Biochemist: The target is the IrrE N-terminal-like domain-containing protein from Corynebacterium, and the binder is a 65-residue minibinder.
Target sequence: MTITTTDPEAYARENNIAVDDHHGGEKGRRHPDGSITLRSDLGPIARRCTLAHELGHHTYGHQPTANQVLHNRQERRADEYAARMLIDPDAYQEAEAQYGPHVGAIAWALGVTRHLVEVWRAMVHTTPHKITVRN
Starting binder, the first baseline: MSEARREAKERFRANLRRLAEGNLSPEEREAVLAEVFALMDAIGYPDDDPDGEELGEILRRILAR

The two are predicted to dock like this:
């Protein structure tokens, strides 16, 4: 059984969030009309993760801010949203069991960036108990 | 930095060729795969790296076999 909720472009289409491209600058942008643009030179994995991150900002209603503390919190929240959207906990457990210490291999197996794997791992570590390694 | 990354990509390609040839003992295959995964970390794959995407797809096909 496969339930695919990890395609951010399909999610955006289903929710009437316009997604387009831009050139240069940051990887993703949110616009006042609610649309998102992604830098046109991103590879498929980076595009997927960047869109999920911007959808996080969209979902939380984040507004641009000059307050660095608030900005950093918004970025963390958007990263956590993207990680939840794109990383299935069971798939992560299988990838970690197979690839162990190699974050790049886990990311490759899950089709996400290494950064989001690190975000996922940090989210698990906010509840400090032993993670039992199978055999 | 750029030269180290180029060297890591060359080693990655070489290891993929060894895996594709199928001439490796099980122990050799496991060692080559471990090095491939370590090289992915050194290259920064799969983050935005056009060469890394192609090489990763080749690896995916090899492992699906």
């Amino acid at each position: 059984m496969t339930i695919t909720t990890t395609d951010p472009e399909a999610y955006a289409r289903e929710n009437n969030i316009a997604v387009d491209d831009h050139h240069g600058g940051e990887k993703g942008r949110r616009h006042p009309d609610g649309s998102i643009t992604l830098r046109s030179d991103l590879g498929p994995i980076a595009r997927r993760c960047t869109l999920a991150h911007e959808l996080g900002h969209h979902t939380y209603g984040h507004q641009p801010t000059a307050n660095q503390v608030l900005h950093n919190r918004q970025e963390r929240r958007a990263d956590e949203y993207a990680a939840r959207m794109l990383i299935d906990p069971d798939a992560y457990q299988e990838a970690e069991a197979q690839y162990g210490p190699h974050v790049g291999a886990i990311a490759w197996a899950l089709g996400v960036t290494r950064h989001l794997v690190e975000v996922w791992r940090a989210m698990v570590h906010t509840t400090p108990h032993k993670i039992t390694v199978r055999n | 930095m750029s030269e180290a990354r180029r060297e890591a990509k060359e080693r990655f390609r070489a290891n993929l060729r060894r895996l594709a040839e199928g001439n490796l003992s099980p122990e050799e295959r496991e060692a080559v795969l471990a090095e491939v995964f370590a090289l992915m970390d050194a290259i920064g794959y799969p983050d935005d790296d056009p060469d890394g995407e192609e090489l990763g797809e080749i690896l995916r096909r090899i492992l699906a076999r």
The structures, and whether each change helps or hurts binding, are computed predictions that no experiment has confirmed. The first trial pairs two substitutions in the binder: Phe37 to Arg in helix 2 and Gly44 to Leu in the following loop. What happens?

Structural biologist: The pair is predicted to be damaging, so the baseline stays. Binder Phe37 lies against target Tyr99, His102 and Ala105, while Gly44 only grazes Arg114. The variant has no reliable modelled pose, so its new contacts are unknown. Losing the aromatic ring at 37 may be part of the problem, but the two changes can't be separated.

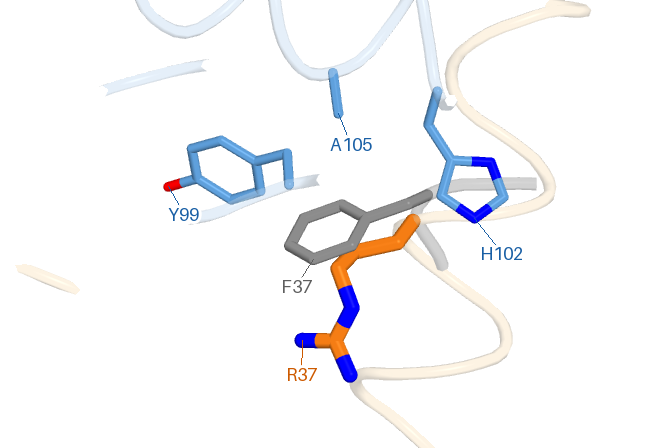
Close-up of Phe37 to Arg, with the old side chain in gray, the new one in orange and target residues Tyr99, His102 and Ala105 in blue. In every panel, a dashed line is a polar contact in that particular model; the text follows the consensus of the predictions, so the two can differ.

Biochemist: The next trial has three substitutions: Phe37 to Gln, Asp48 to Met in the loop, and Arg60 to Tyr in helix 3.

Structural biologist: A large predicted loss; the baseline is unchanged. Phe37 has the contacts just described, Asp48 rests on target Ala46, and Arg60 lies along Trp108. Gln is polar and has no ring, which probably suits the Tyr99 surface poorly. The model can't place this variant dependably, and the share of each change is unknown.

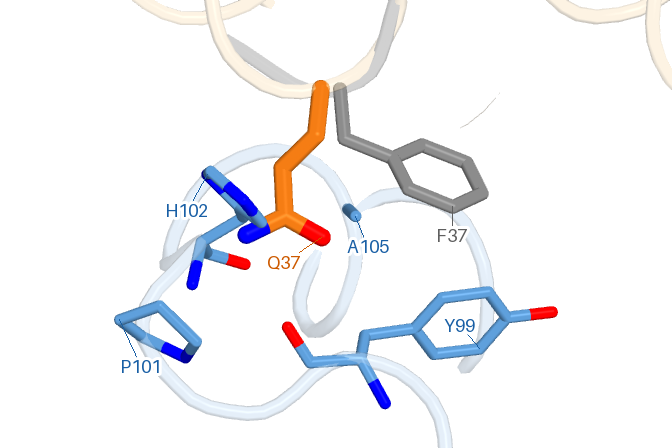
Close-up of Phe37 to Gln, the variant laid onto the earlier design's pose, with target residues Tyr99, Pro101, His102 and Ala105.

Biochemist: Now Asp41 to Gln in helix 2, with Glu53 to Gln and Leu59 to Ala in helix 3.

Structural biologist: This trio is predicted to be strongly damaging, and the baseline stands. In it, Asp41 packs on target His102 and its side chain hydrogen-bonds to the backbone of Gly104. Glu53 packs on Pro44 and Ile45 and bonds to the backbone of Ile45, and Leu59 covers part of Trp108. The substitutions remove two negative charges and shrink a hydrophobic side chain, a plausible cause of the loss, though no trustworthy pose shows what replaces those contacts.

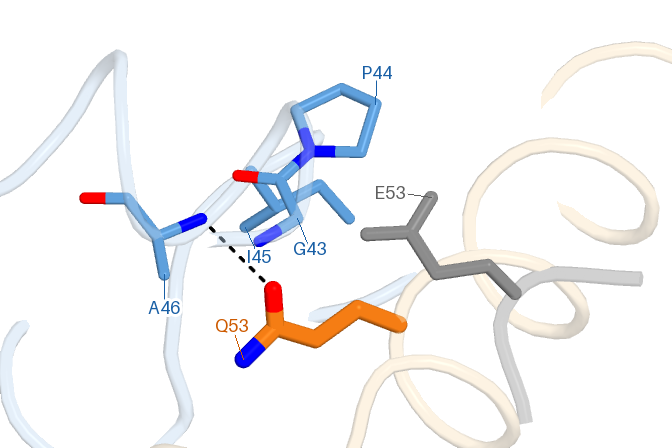
Close-up of Glu53 to Gln, with target residues Gly43, Pro44, Ile45 and Ala46.

Biochemist: What about Phe37 to Leu together with Glu53 to Ile?

Structural biologist: Another predicted loss, plain rather than large, so neither is kept. Leu is still hydrophobic but lacks the ring that Phe37 sets against Tyr99, His102 and Ala105. Ile cannot make the side-chain hydrogen bond that Glu53 makes to the Ile45 backbone. Either could matter; the variant's own interface is not resolved with confidence.

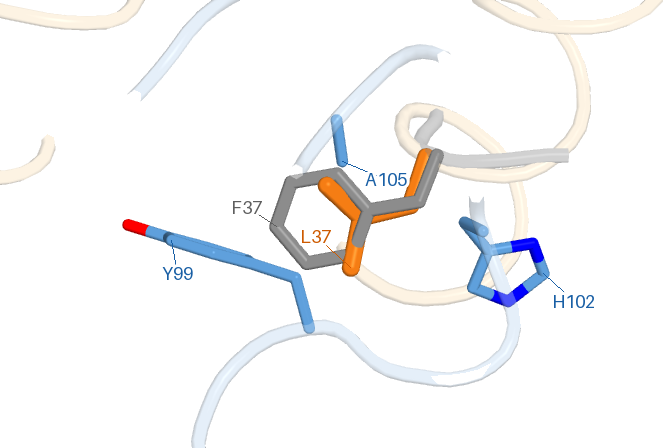
Close-up of Phe37 to Leu, with target residues Tyr99, His102 and Ala105.

Biochemist: Next is a single substitution in the loop after helix 2, Ile43 to Ser.

Structural biologist: It is predicted to be damaging, and the baseline keeps Ile43. That residue has no lasting contact with the target, so the interface doesn't explain the result. Perhaps the hydrophobic side chain supports the binder's own fold, but the uncertain pose can't test that.

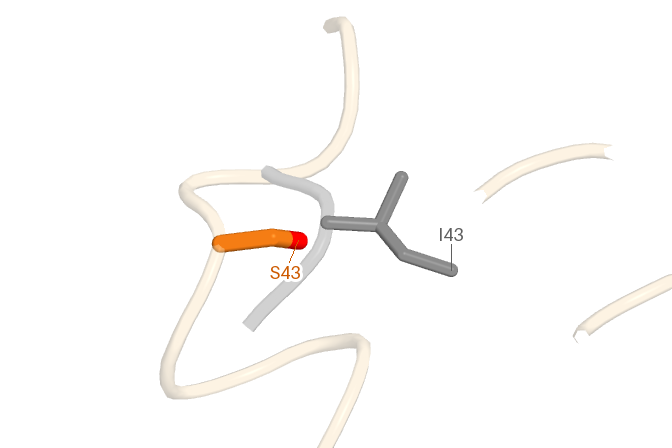
Close-up of Ile43 to Ser, with no target residue close enough to be drawn.

Biochemist: Then three at once: Phe37 to Ile and Ala38 to Arg in helix 2, and Tyr45 to Ile in the loop.

Structural biologist: The combination brings a large predicted loss, and nothing is carried forward. Phe37 has the main contacts here; Ala38 lightly touches His102, and Tyr45 makes slight contact with Gly104 and Arg114. Ile, like Leu, offers bulk without an aromatic ring, which may be too little at 37. The variant's placement is too uncertain to divide the blame.

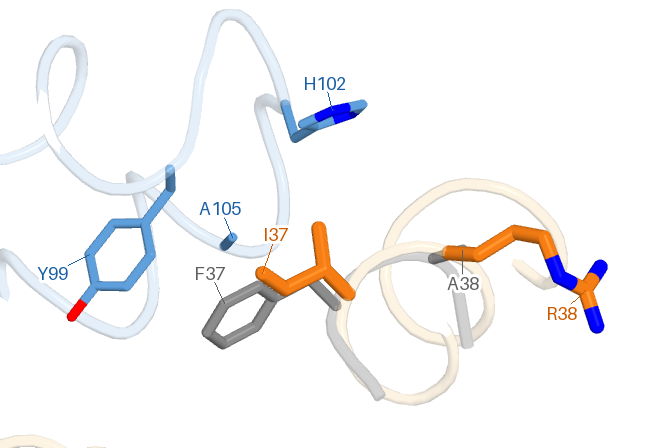
Close-up of Phe37 to Ile and Ala38 to Arg, with target residues Tyr99, His102 and Ala105.

Biochemist: Now Met40 to Phe in helix 2 and Leu63 to Met in helix 3.

Structural biologist: Together they are predicted to be advantageous, and both enter the baseline. Met40 packs on target Ala105 and Trp108; Phe40 keeps those and adds Gly104. Residue 63 stays on Trp108 after the change. Elsewhere, Asp41 gains a salt bridge with Arg114 but no longer packs on His102, Phe37 also leaves His102, and Pro46 trades Ala107 for Thr113. The larger aromatic surface at 40 may help, though Met63 could contribute too.

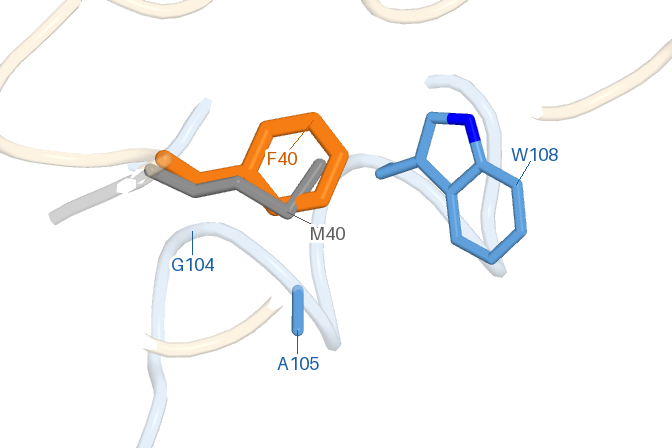
Close-up of Met40 to Phe, with target residues Gly104, Ala105 and Trp108.

Biochemist: On that new baseline, the trial is Phe37 to Pro, Pro46 to Met and Leu59 to Ala.

Structural biologist: The predicted loss is large, so the baseline holds. Phe37 now packs on Tyr99, Ala105 and Trp108, Pro46 on Ile45 and Thr113, and Leu59 on Trp108. Pro generally disrupts helices, and residue 37 sits in one, so that is a reasonable suspect. With no dependable pose and three changes, it remains only a suspect.

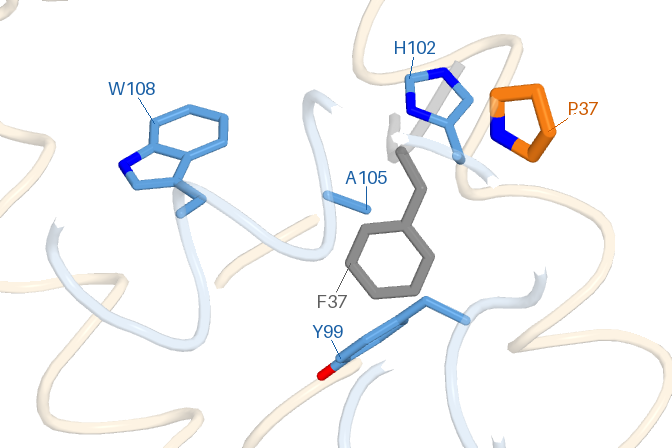
Close-up of Phe37 to Pro, with target residues Tyr99, His102, Ala105 and Trp108.

Biochemist: Ile43 to Ser returns, this time with Gly56 to Gln in helix 3.

Structural biologist: The pair is predicted to be severely damaging and is dropped. Ile43 still lacks a steady target contact, whereas the backbone of Gly56 hydrogen-bonds to Trp108. A Gln side chain may crowd that close approach, but the model doesn't settle on a pose that would show it.

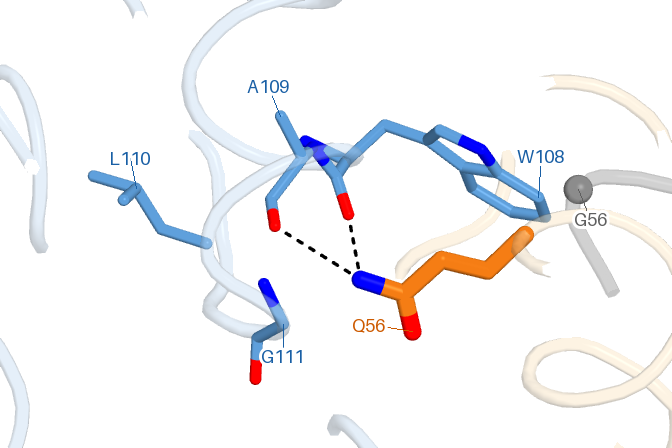
Close-up of Gly56 to Gln, with target residues Trp108, Ala109, Leu110 and Gly111.

Biochemist: And Ile43 to Ser with Glu30 to Arg, in helix 2?

Structural biologist: A predicted loss again, of ordinary size; the baseline is kept. Neither position has a steady target contact before or after. Phe37 even regains His102 and Pro46 regains Ala107, so the contacts don't account for the result.

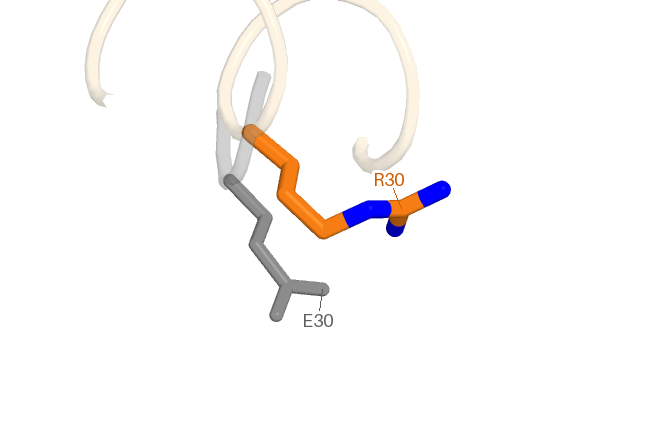
Close-up of Glu30 to Arg, with no target residue close enough to be drawn.

Biochemist: The following trial combines Phe40 to Met, which restores the original residue, with Ile43 to Ser and Tyr45 to Ile.

Structural biologist: This set is predicted to be advantageous, and all three changes join the baseline. Met40 keeps Gly104 and Trp108, gives up Ala105, and its backbone gains a hydrogen bond to Arg114. Ser43 just reaches Arg114. Ile45 keeps its backbone hydrogen bond to Arg114 but loses Tyr45's packing on Trp108. Asp41 exchanges its Arg114 salt bridge for packing and a hydrogen bond with His102, plus one to the Val103 backbone. Pro46 loses Ile45 and Thr113. The added polar contacts may outweigh the lost packing, but no single substitution can be credited.

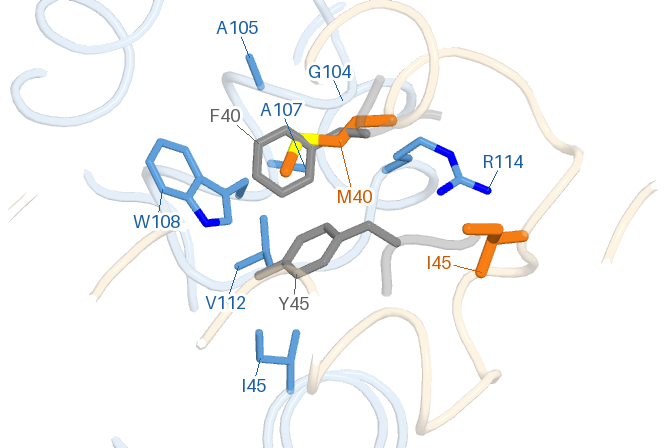
Close-up of Phe40 to Met and Tyr45 to Ile, with target residues Ile45, Gly104, Ala105, Ala107, Trp108, Val112 and Arg114.

Biochemist: Two acidic positions come next: Asp41 to Asn and Asp47 to Glu.

Structural biologist: Both together give a large predicted loss, leaving the baseline as it was. Asp41 bonds to His102 and to the backbone of Val103 and Gly104. Asp47, in the loop, packs on Thr113 and Arg114, forms a salt bridge with Arg114, and bonds to the backbone of Arg114 and His115. Asn removes a charge, while Glu keeps the charge but is longer; either might upset these contacts, and the pose is too unsure to say which.

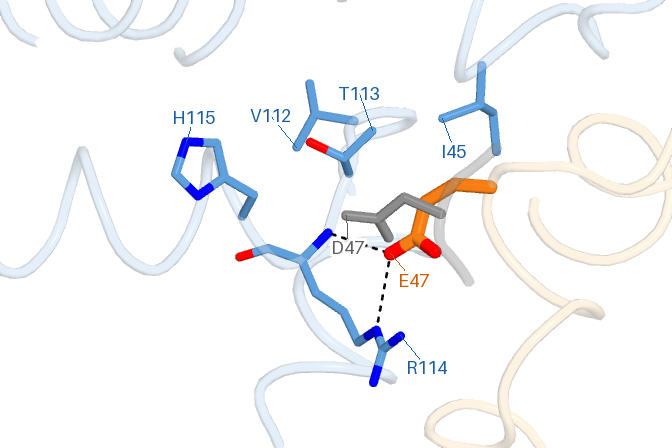
Close-up of Asp47 to Glu, with target residues Ile45, Val112, Thr113, Arg114 and His115.

Biochemist: A single substitution now, Gly52 to Tyr, in helix 3.

Structural biologist: It is predicted to be advantageous and becomes part of the baseline. Gly52 has no steady contact with the target; Tyr52 packs on Arg114 and hydrogen-bonds with it. The Pro46 backbone also gains a hydrogen bond to Arg114. Since this change stands alone, the predicted gain belongs to it, probably because an aromatic, polar side chain now reaches Arg114.

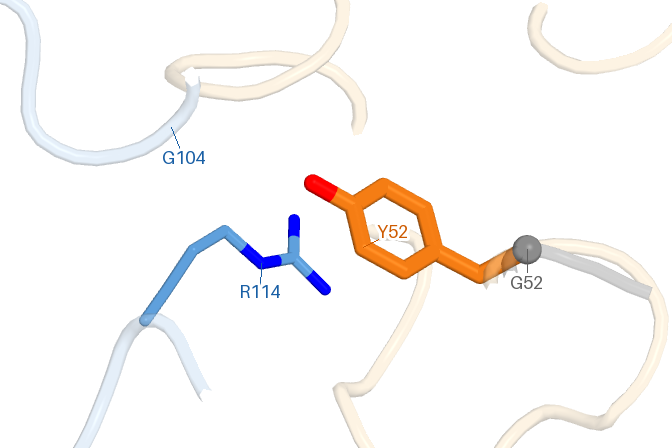
Close-up of Gly52 to Tyr, with target residues Gly104 and Arg114.

Biochemist: Asp41 to Asn is tried again, with Ile45 to Val.

Structural biologist: The outcome is a large predicted loss, and neither change is adopted. Ile45 touches Arg114 through its backbone, whereas Asp41 uses its side chain on His102 and the backbone beside it. Losing the negative charge at 41 seems the likelier problem, but without a firm pose or a separate test, that is tentative.

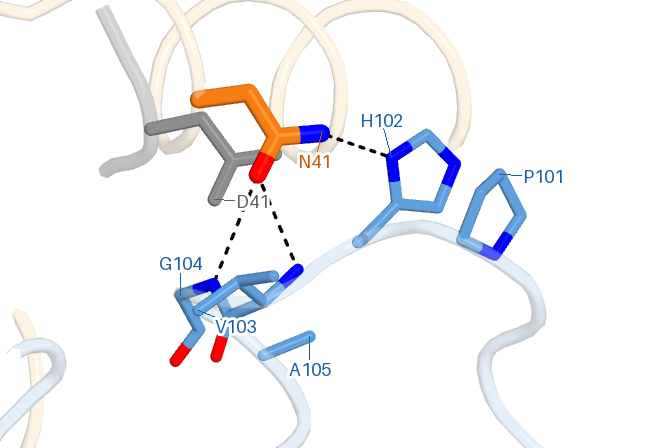
Close-up of Asp41 to Asn, with target residues Pro101, His102, Val103, Gly104 and Ala105.

Biochemist: Next, Asp48 to Asn, Tyr52 to His and Met63 to Leu.

Structural biologist: Predicted to be strongly damaging, so the baseline remains. Here the new pose can be read, and the binder has shifted. Asp48 packs on Lys27 and has a salt bridge with Arg39; Asn48 has no steady contact, as expected once the charge is gone. His52 leaves Arg114 for Trp108, and Leu63 leaves Trp108 for His102. Phe12 gains Trp108, but the backbone bonds from Met40 and Ile45 to Arg114 disappear, as does Asp41's packing on His102.

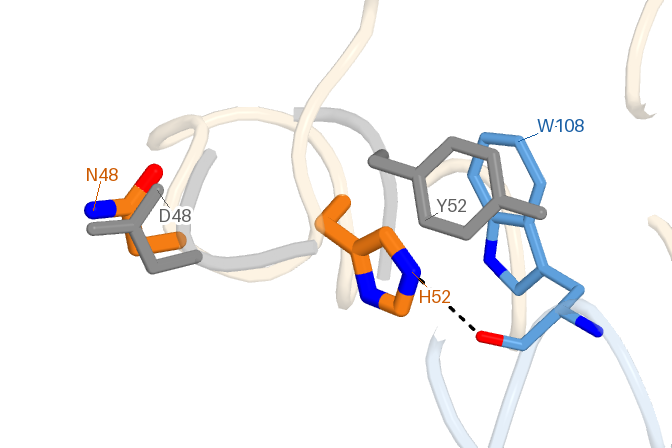
Close-up of Tyr52 to His and Asp48 to Asn, the old binder laid onto the new pose, with target residue Trp108.

Biochemist: Then Phe37 to Leu, Ile45 to Tyr and Ile58 to Glu, the last in helix 3.

Structural biologist: That trio carries a large predicted loss and is set aside. Phe37 packs on Tyr99, Ala105 and Trp108, Ile45 offers its backbone bond to Arg114, and Ile58 has no steady target contact. The missing ring at 37 could again matter, but Glu58 puts a charge where a hydrophobic residue was, and the unresolved pose separates nothing.

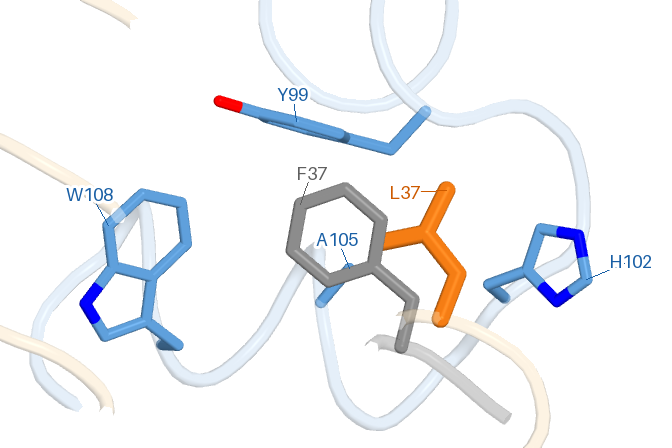
Close-up of Phe37 to Leu, with target residues Tyr99, His102, Ala105 and Trp108.

Biochemist: What does Asp47 to Glu do by itself?

Structural biologist: Alone, it is predicted to be highly damaging, and Asp47 stays. The charge is the same, so the extra length of Glu is the likely fault: Asp47 fits against Thr113 and Arg114 while bonding to the backbone of Arg114 and His115. How Glu47 would sit is not reliably modelled.

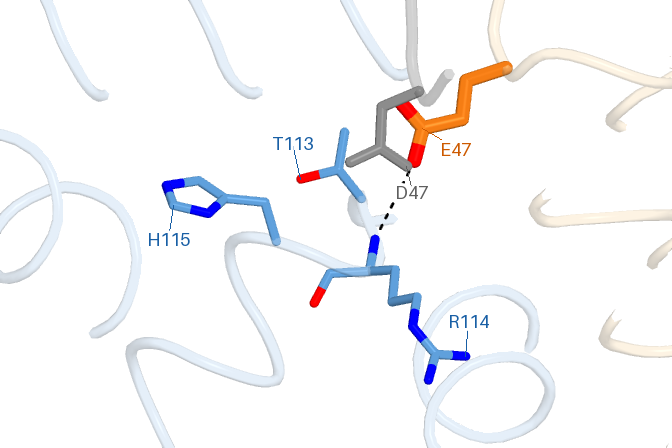
Close-up of Asp47 to Glu, with target residues Thr113, Arg114 and His115.

Biochemist: And Phe37 to Ile with Asp41 to Val?

Structural biologist: A large predicted loss, with the baseline retained. The pair removes the ring facing Tyr99, Ala105 and Trp108, and also the charged side chain that bonds to His102 and the backbone of Val103 and Gly104. Val cannot make such side-chain hydrogen bonds, which may explain part of the loss, but the pose is again unclear and the effects are joined.

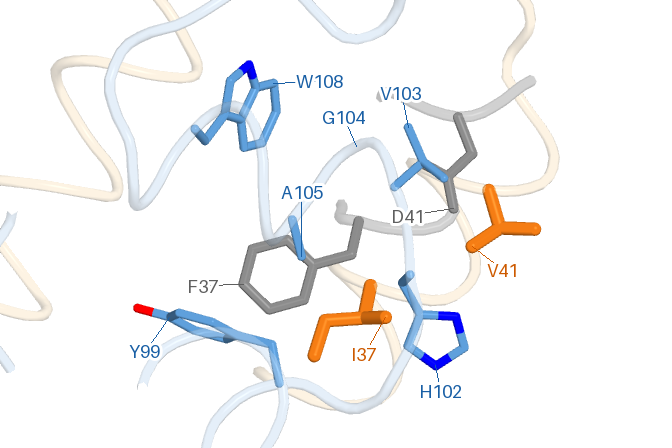
Close-up of Phe37 to Ile and Asp41 to Val, with target residues Tyr99, His102, Val103, Gly104, Ala105 and Trp108.

Biochemist: Which design is the overall best, and how does it compare with the start?

Structural biologist: It is the baseline reached with Gly52 to Tyr. It differs from the start by Ile43 to Ser, Tyr45 to Ile, Gly52 to Tyr and Leu63 to Met, and is predicted to be a large improvement.
Final binder: MSEARREAKERFRANLRRLAEGNLSPEEREAVLAEVFALMDASGIPDDDPDYEELGEILRRIMAR

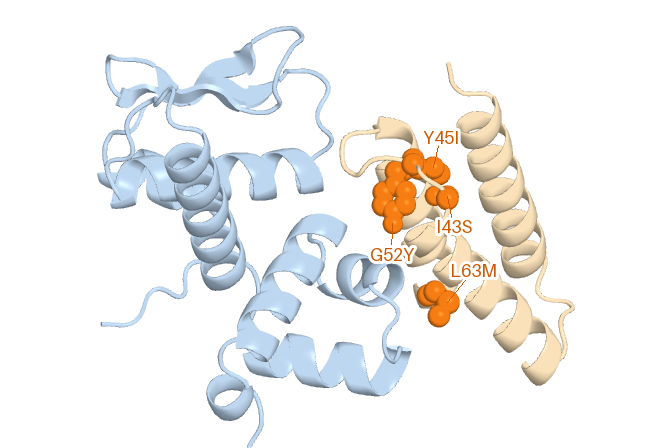
The whole final complex, with the target in pale blue, the binder in pale orange and the side chains that differ from the start as orange spheres.

Biochemist: So what does this target want from a binder?

Structural biologist: The predictions favor an aromatic residue at 37, against Tyr99, Ala105 and Trp108. Arg, Gln, Leu, Ile and Pro all appear in losing trials there, though never alone. They favor Asp at 41, beside His102 and the nearby backbone; Gln, Asn and Val fare badly, also only in company. The clearest demand is Asp at 47 for Arg114, because the longer Glu fails by itself. Tyr at 52 is the clearest gain, adding a second hold on Arg114.

Trp108 favors a broad hydrophobic cover from 40, 59 and 63. Both Met and Phe work at 40, while shortening Leu59 to Ala occurs only in losing combinations. Acidic residues at 48, near Lys27 and Arg39, and at 53, near the Ile45 backbone, look worth keeping, and so does the small Gly56, though none of these was isolated. Ser at 43 depends on context: alone it is a predicted loss in the starting design, yet it belongs to a later winning set. What to avoid, then, is trading the ring at 37, removing the acids that face the target, or lengthening Asp47.